A lone phenylalanine sits among charged and aliphatic side chains in a largely helical site on Tubulin-specific chaperone A, the target of this nanobody. All structures and outcomes below were computed by structure prediction, and binding was never measured.

Target sequence: MSDPRIRILKIKTGVVKRLAKEKVTYEKEAAQQRERIQKLKEQDKDGYDIKKQEEVLQESLMMVPDCQRRLAKAFEELKKILDTEQDLKEIEDYIEAEKILQEAEAQLPKEGEIMEMC

Starting nanobody: QWQLVESGGGLVQAGGSLRLSCTASGFTVRFNKMGWYRQTAGNEREWVAFISLGGKTKYADSVKGRFTISRDNAKNTVYLQMNSLKPEDTAVYYCATLDYGDTPRLSWGQGTPVTVSS

Folding the sequences together gives this model.
Amino acid sequence: MSDPRIRILKIKTGVVKRLAKEKVTYEKEAAQQRERIQKLKEQDKDGYDIKKQEEVLQESLMMVPDCQRRLAKAFEELKKILDTEQDLKEIEDYIEAEKILQEAEAQLPKEGEIMEMC
Amino acid sequence: QWQLVESGGGLVQAGGSLRLSCTASGFTVRFNKMGWYRQTAGNEREWVAFISLGGKTKYADSVKGRFTISRDNAKNTVYLQMNSLKPEDTAVYYCATLDYGDTPRLSWGQGTPVTVSS
């Protein structure tokens, strides 16, 4: 017998996990692209080629804030489920969700970045 | 609905120690980034310390080495241990929690006053 709360928990955990991984991936792609651009500049490569690579870098950089915003929303949704459904705290899916929340926190805005809104 | 209730403030001599407590109701401190802020008359609240979901702590430079934030998940309570107190530490101390959501925001309680005399 499946508890519909467990199904929802699995889905919301998966969303948080995917978004955290995607943010890391975009950041990694941007870092790699910066390295590639620096190598082209050091080799006195054609300015057209450098400009093309800078456009790719900008695309990756634009994905990071969007991914972080979506992650923050998914993170809060999962957190509220864990708070509400504490009778499930010994279920494997609940324990996995707790682990994923703790790991995903590193990808959320830092404390200093939040205070300016209020 | 949720609440944060600070306690443990009072009058203490310079060089002394004080432990503040913050008990949460309506949500679980385990799943929330928790922190402390303080406010002196005529000034904006300033950040003092944070503790992450995984237990990682961070402190303002002015209190490093003197203050320790900790969490007791069983009591749903966050503490601020304040040692080697200085008159400059005189303030109203607020417990805070961070809600990431669509717009990250801080929520806090009513505060507990601390006076450090010479």

Residues are numbered sequentially along each chain, not by an antibody scheme, and all mutations are in the binder.

## Design 1: G54Y+Y100S+R105F

G54Y+Y100S+R105F was predicted to be severely damaging relative to the start, and the nanobody could not be placed reliably. In CDR3, Tyr100 had rested against target Ala72, Phe75, Glu76, Leu108, Pro109 and Ile114. Serine probably could not fill that space, though the other mutations may share the blame.

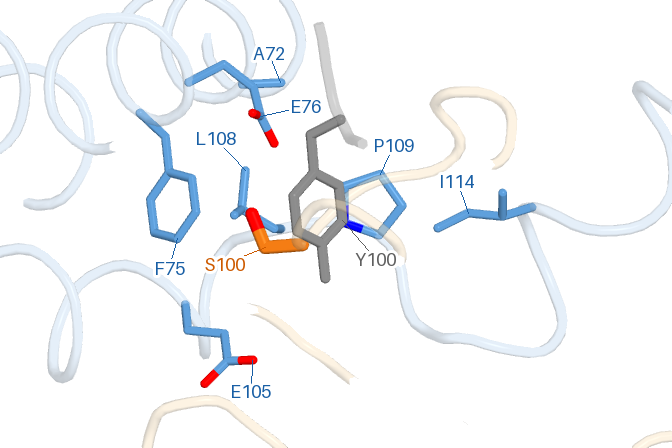
Y100S laid onto the earlier pose, with the old side chain gray, the new one orange and target residues, including Phe75, Leu108 and Ile114, blue. Only one of the repeated predictions is pictured each time, with dashes for its possible hydrogen bonds; only those that persist from model to model count as bonds in the text.

## Design 2: F31L

Computed binding went up with F31L in CDR1, making this the running best. Leucine met target Lys79, Leu82 and Asp83 just as phenylalanine had, so the contacts did not explain the gain; a smaller hydrophobe may fit more easily.

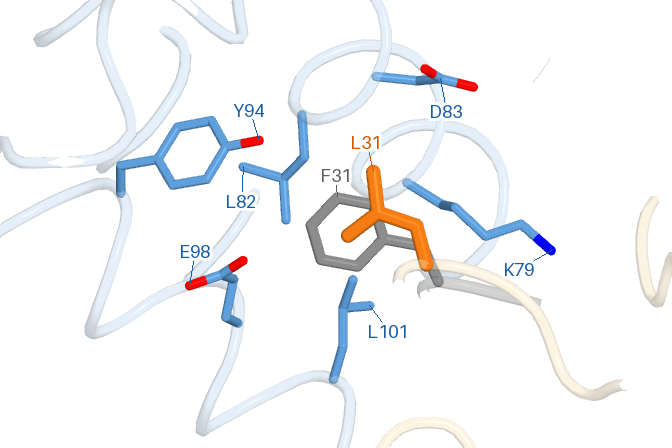
F31L beside target Lys79, Leu82 and Asp83.

## Design 3: D99K

D99K was predicted to be tolerated, leaving the running best in place. This CDR3 mutation removed a negative charge near target Glu76, but the lysine only grazed that glutamate and formed no salt bridge.

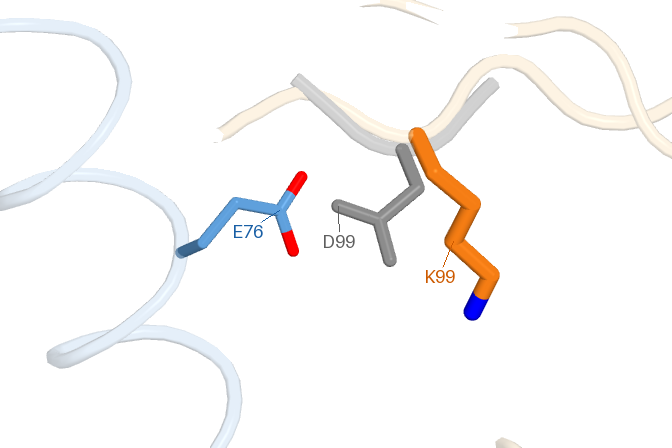
D99K and target Glu76.

## Design 4: L98V

L98V was predicted to strengthen binding and was carried forward with F31L. The shorter CDR3 side chain still lay against target Ile114, which binder Leu106 now also reached, suggesting a snugger fit around this hydrophobic residue.

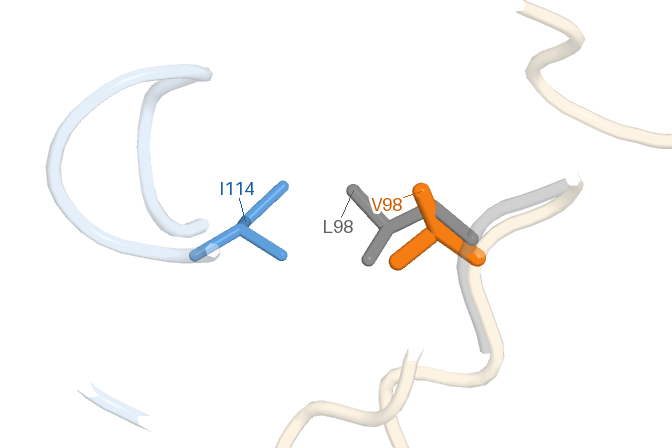
L98V next to target Ile114.

## Design 5: L106I

Computed binding held steady with L106I, which was not retained. The CDR3 isoleucine kept target Ile114 but lost Cys118, while binder Asp102 gained a possibly compensating salt bridge to target Lys73.

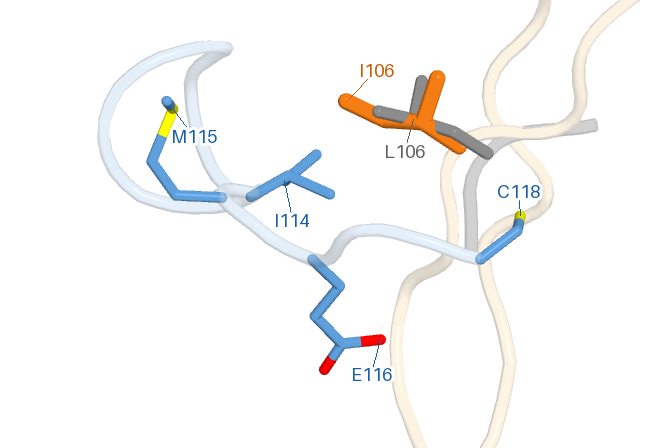
L106I with target Ile114, Met115 and Cys118.

## Design 6: G54Y

The modelled interface deteriorated sharply with G54Y alone. Glycine in CDR2 had only brushed target Gln102 and Glu105. Tyrosine pressed on Gln102, but binder Thr28 lost hydrogen bonds to target Asp83 and Gln86, suggesting that the bulky ring displaced CDR1.

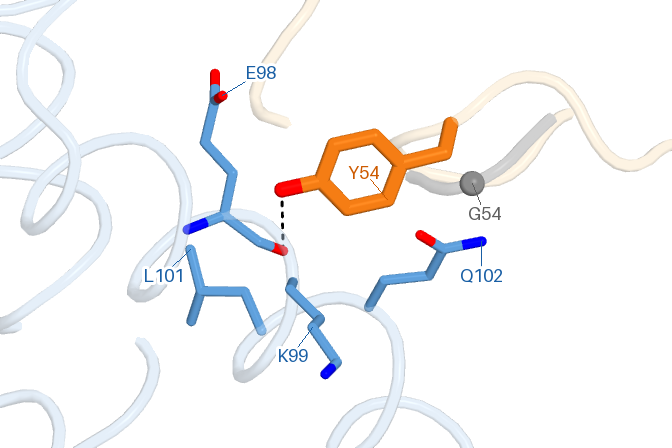
G54Y near target Glu98, Leu101 and Gln102.

## Design 7: P104I

P104I in CDR3 was predicted to be neutral and was set aside. Proline had touched target Met117, and isoleucine added Ala72 and Pro109. Binder Tyr100, however, lost packing against target Glu76 and Pro109, perhaps cancelling the benefit.

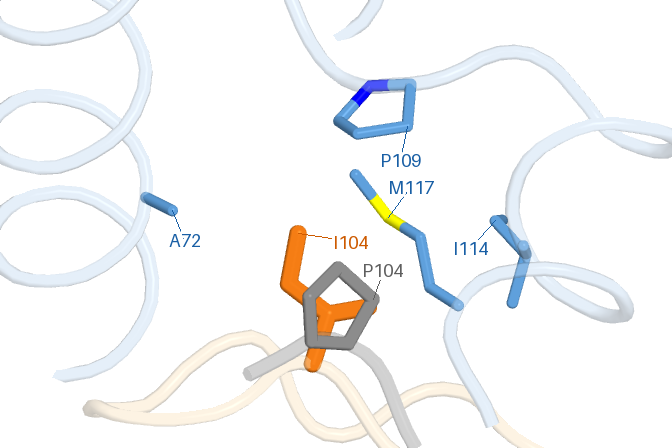
P104I among target Ala72, Pro109 and Met117.

## Design 8: L31Y

L31Y was predicted to weaken binding. Tyrosine kept leucine's contacts and added hydrogen bonds to target Tyr94 and Glu98, but its CDR1 neighbours Thr28 and Arg30 lost theirs to target Gln86. As with phenylalanine, a ring seemed to suit this position less well.

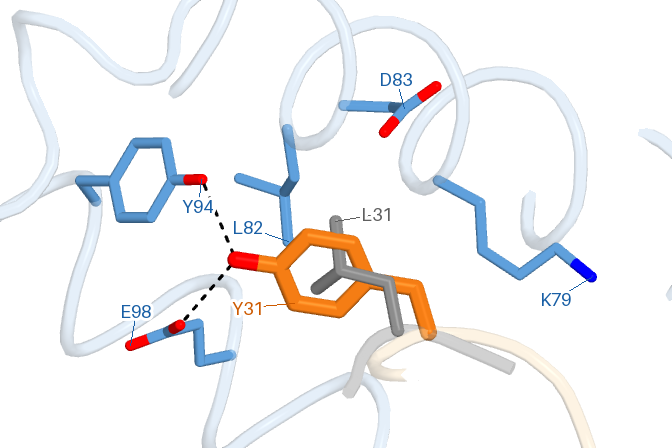
L31Y with target Leu82, Tyr94 and Glu98.

## Design 9: K33E+V98Q+D99Q

Computed binding fell steeply with K33E+V98Q+D99Q, and no dependable pose emerged. Lys33 in CDR1 had paired with target Glu111, and binder Val98 had covered target Ile114. Charge repulsion and lost hydrophobic contact were plausible causes, but neither was isolated.

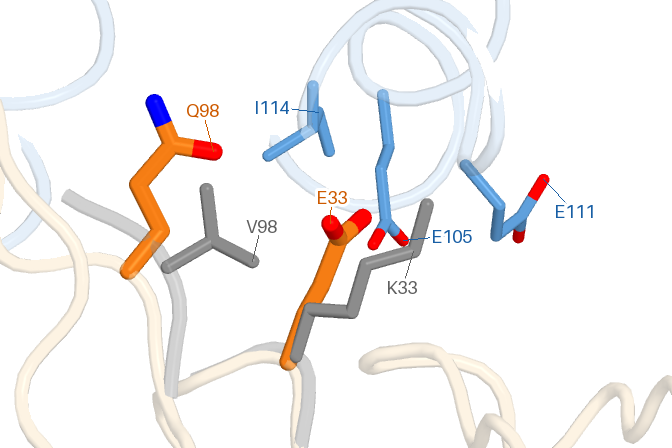
K33E and V98Q laid onto the earlier pose, with target Glu105, Glu111 and Ile114.

## Design 10: G35M+F50M+G54A

G35M+F50M+G54A was predicted to be advantageous, and all three joined the running best. In CDR1, Met35 just reached target Glu111, where glycine had made no stable contact. In CDR2, Met50 preserved phenylalanine's packing against Glu111, and Ala54 settled onto target Gln102. Binder Tyr100 also gained target Ile114. No single mutation could be credited.

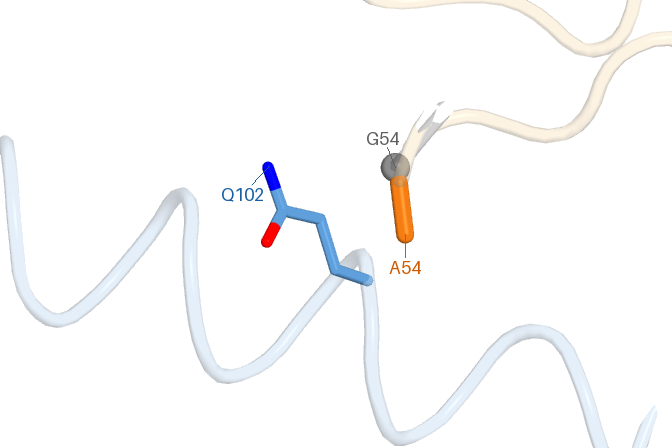
G54A beside target Gln102.

## Design 11: A54Y

A54Y was predicted to diminish binding. Tyrosine touched target Gln102 as alanine had, but binder Leu53 lost that residue and binder Asn32 lost packing against target Lys79. Bulk here again appeared to disturb other contacts.

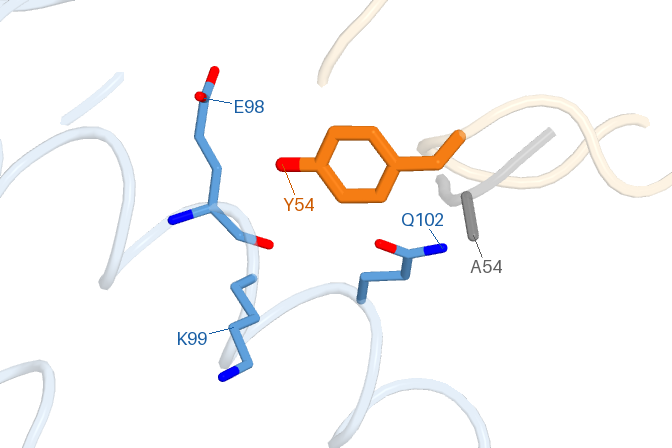
A54Y near target Glu98, Lys99 and Gln102.

## Design 12: P104W

With P104W, computed binding went down. Tryptophan extended beyond target Met117 to Gln68, Arg69 and Pro109, yet binder Asp99 and Tyr100 lost packing against target Glu76 and Ile114, respectively. The large indole may have shifted CDR3.

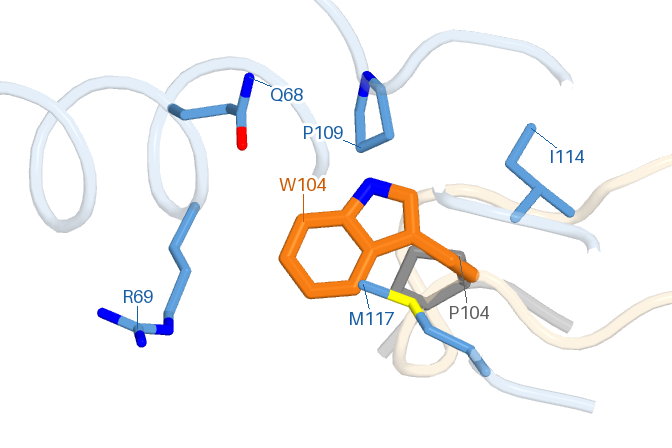
P104W with target Gln68, Arg69, Pro109 and Met117.

## Design 13: M50Y+A54L+P104W

M50Y+A54L+P104W was predicted to weaken binding greatly. Tyr50 and Leu54 retained target Glu111 and Gln102, while Trp104 traded target Met117 for Gln68, Ala72 and Pro109. Binder Lys33 lost its salt bridge. The decline exceeded that of P104W alone, suggesting an added cost from the CDR2 mutations.

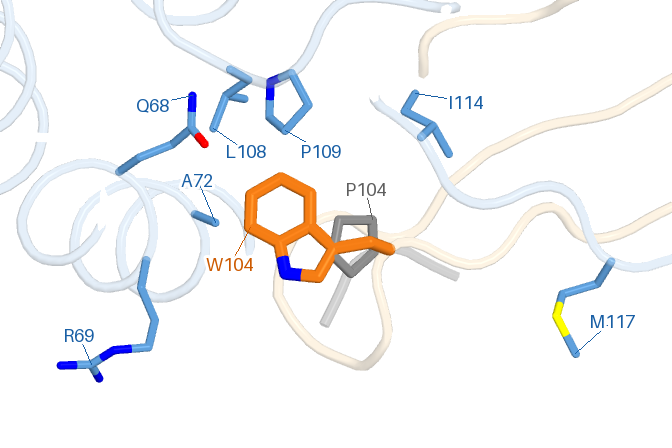
P104W beside target Gln68, Ala72 and Pro109.

## Design 14: D102S

D102S left computed binding essentially unchanged and was not kept. Aspartate had skimmed target Lys73 and serine skimmed target Arg69, consistent with a peripheral CDR3 position.

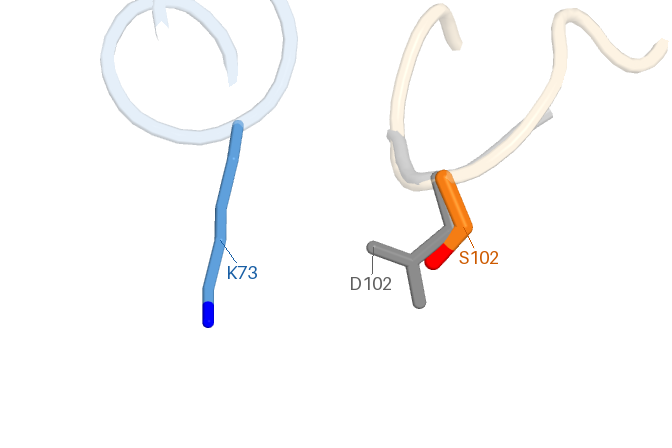
D102S and target Lys73.

## Design 15: K58G+D102L+L106F

The modelled interface deteriorated with K58G+D102L+L106F. Glycine removed a CDR2 salt bridge to target Glu111, and Leu102 found no lasting partner. Phe106 kept target Ile114 but exchanged Met115 and Cys118 for Glu111 and Glu116, arguably poorer partners for a hydrophobic ring. The contributions could not be separated.

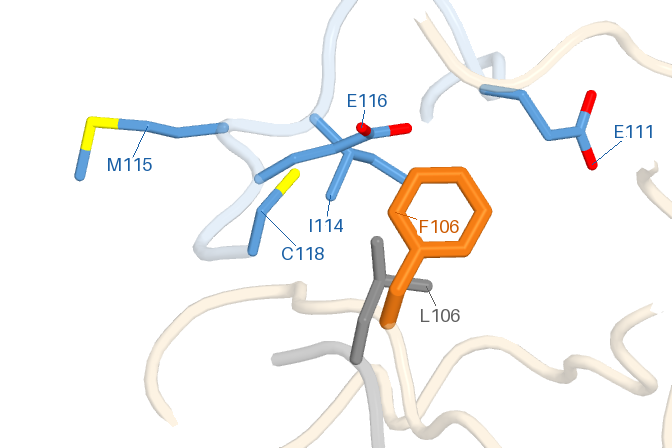
L106F among target Glu111, Ile114, Met115 and Glu116.

## Design 16: P104M

P104M was predicted to be tolerated but did not replace the running best. Methionine added target Pro109, Ile114 and Cys118 to proline's Met117 contact, while binder Tyr100 lost Ile114, apparently an even exchange.

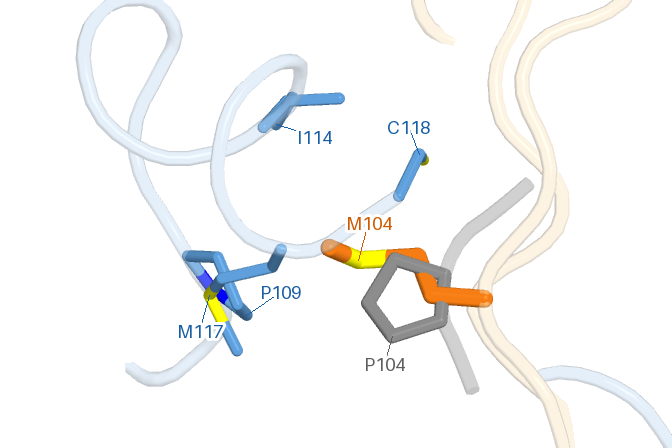
P104M with target Pro109, Ile114, Met117 and Cys118.

## Design 17: L53F+D99R+R105A

L53F+D99R+R105A was predicted to be highly damaging. Leu53 in CDR2 had nestled against target Phe75, Leu101, Gln102 and Glu105; phenylalanine lost the packing with Phe75 and Glu105. Binder Arg99 and Ala105 made only glancing contacts, and binder Lys58 lost its salt bridge. Poor ring fit was one possible cause.

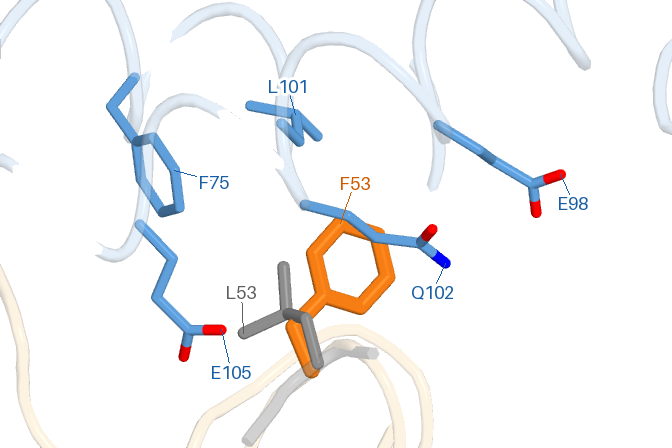
L53F near target Phe75, Leu101, Gln102 and Glu105.

## Design 18: L53F+D99Q+Y100F

Computed binding went down with L53F+D99Q+Y100F. Binder Phe53 and Phe100 kept their backbone hydrogen bonds, but both lost target Phe75, which may have mattered. Gln99 removed the like charge near target Glu76 but scarcely reached it.

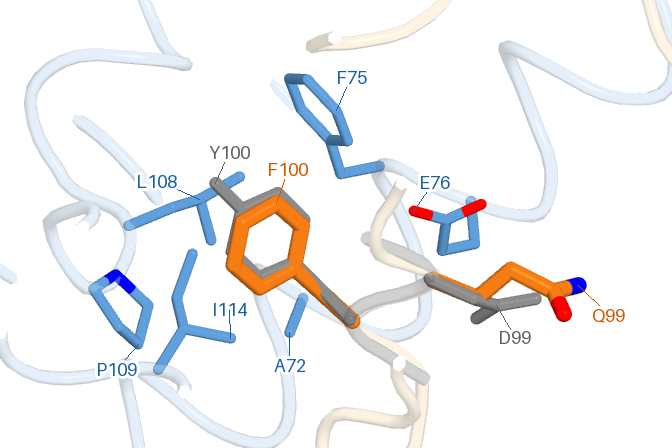
Y100F and D99Q with target Phe75, Glu76 and Pro109.

## The best design and what the predictions favor

Design 10, carrying F31L+G35M+F50M+G54A+L98V, was the best overall. Its interface was modelled with confidence, and its predicted binding was far better than that of the start.

Final sequence: QWQLVESGGGLVQAGGSLRLSCTASGFTVRLNKMMWYRQTAGNEREWVAMISLAGKTKYADSVKGRFTISRDNAKNTVYLQMNSLKPEDTAVYYCATVDYGDTPRLSWGQGTPVTVSS

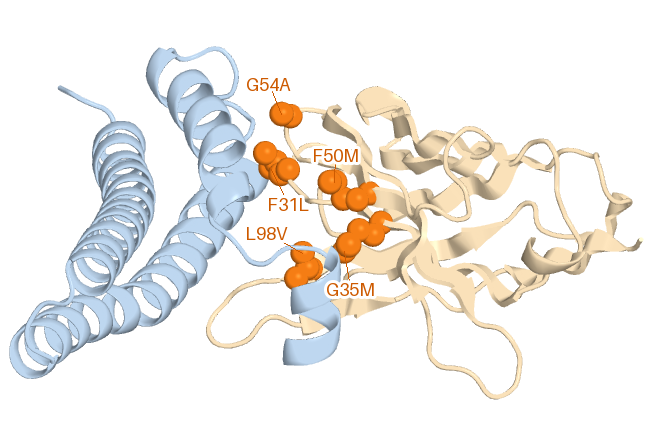
The whole final complex, with the target pale blue, the binder pale orange and side chains that differ from the start as orange spheres.

The predictions favored compact side chains at several binder positions: leucine at 31 against target Leu82, valine at 98 against target Ile114, and a small residue at 54 beside target Gln102, where alanine was advantageous in combination with Met35 and Met50. Binder Leu53 and Tyr100 made broad contacts around target Phe75, while binder Tyr37, Leu106 and Trp108 covered target Met115.

Polar contacts completed the modelled interface. Binder Lys33 and Lys58 paired with target Glu111, binder Arg30 paired with target Glu98, and binder Thr28 hydrogen-bonded to target Asp83 and Gln86. The predictions favored keeping both lysines, Leu53 and Tyr100, although these were changed only in combinations.

They disfavored aromatic residues at binder position 31, tyrosine at 54 and tryptophan at 104, while tolerating lysine at 99, serine at 102, isoleucine or methionine at 104, and isoleucine at 106. Extra contacts from a larger side chain often came with losses elsewhere and no gain in predicted binding.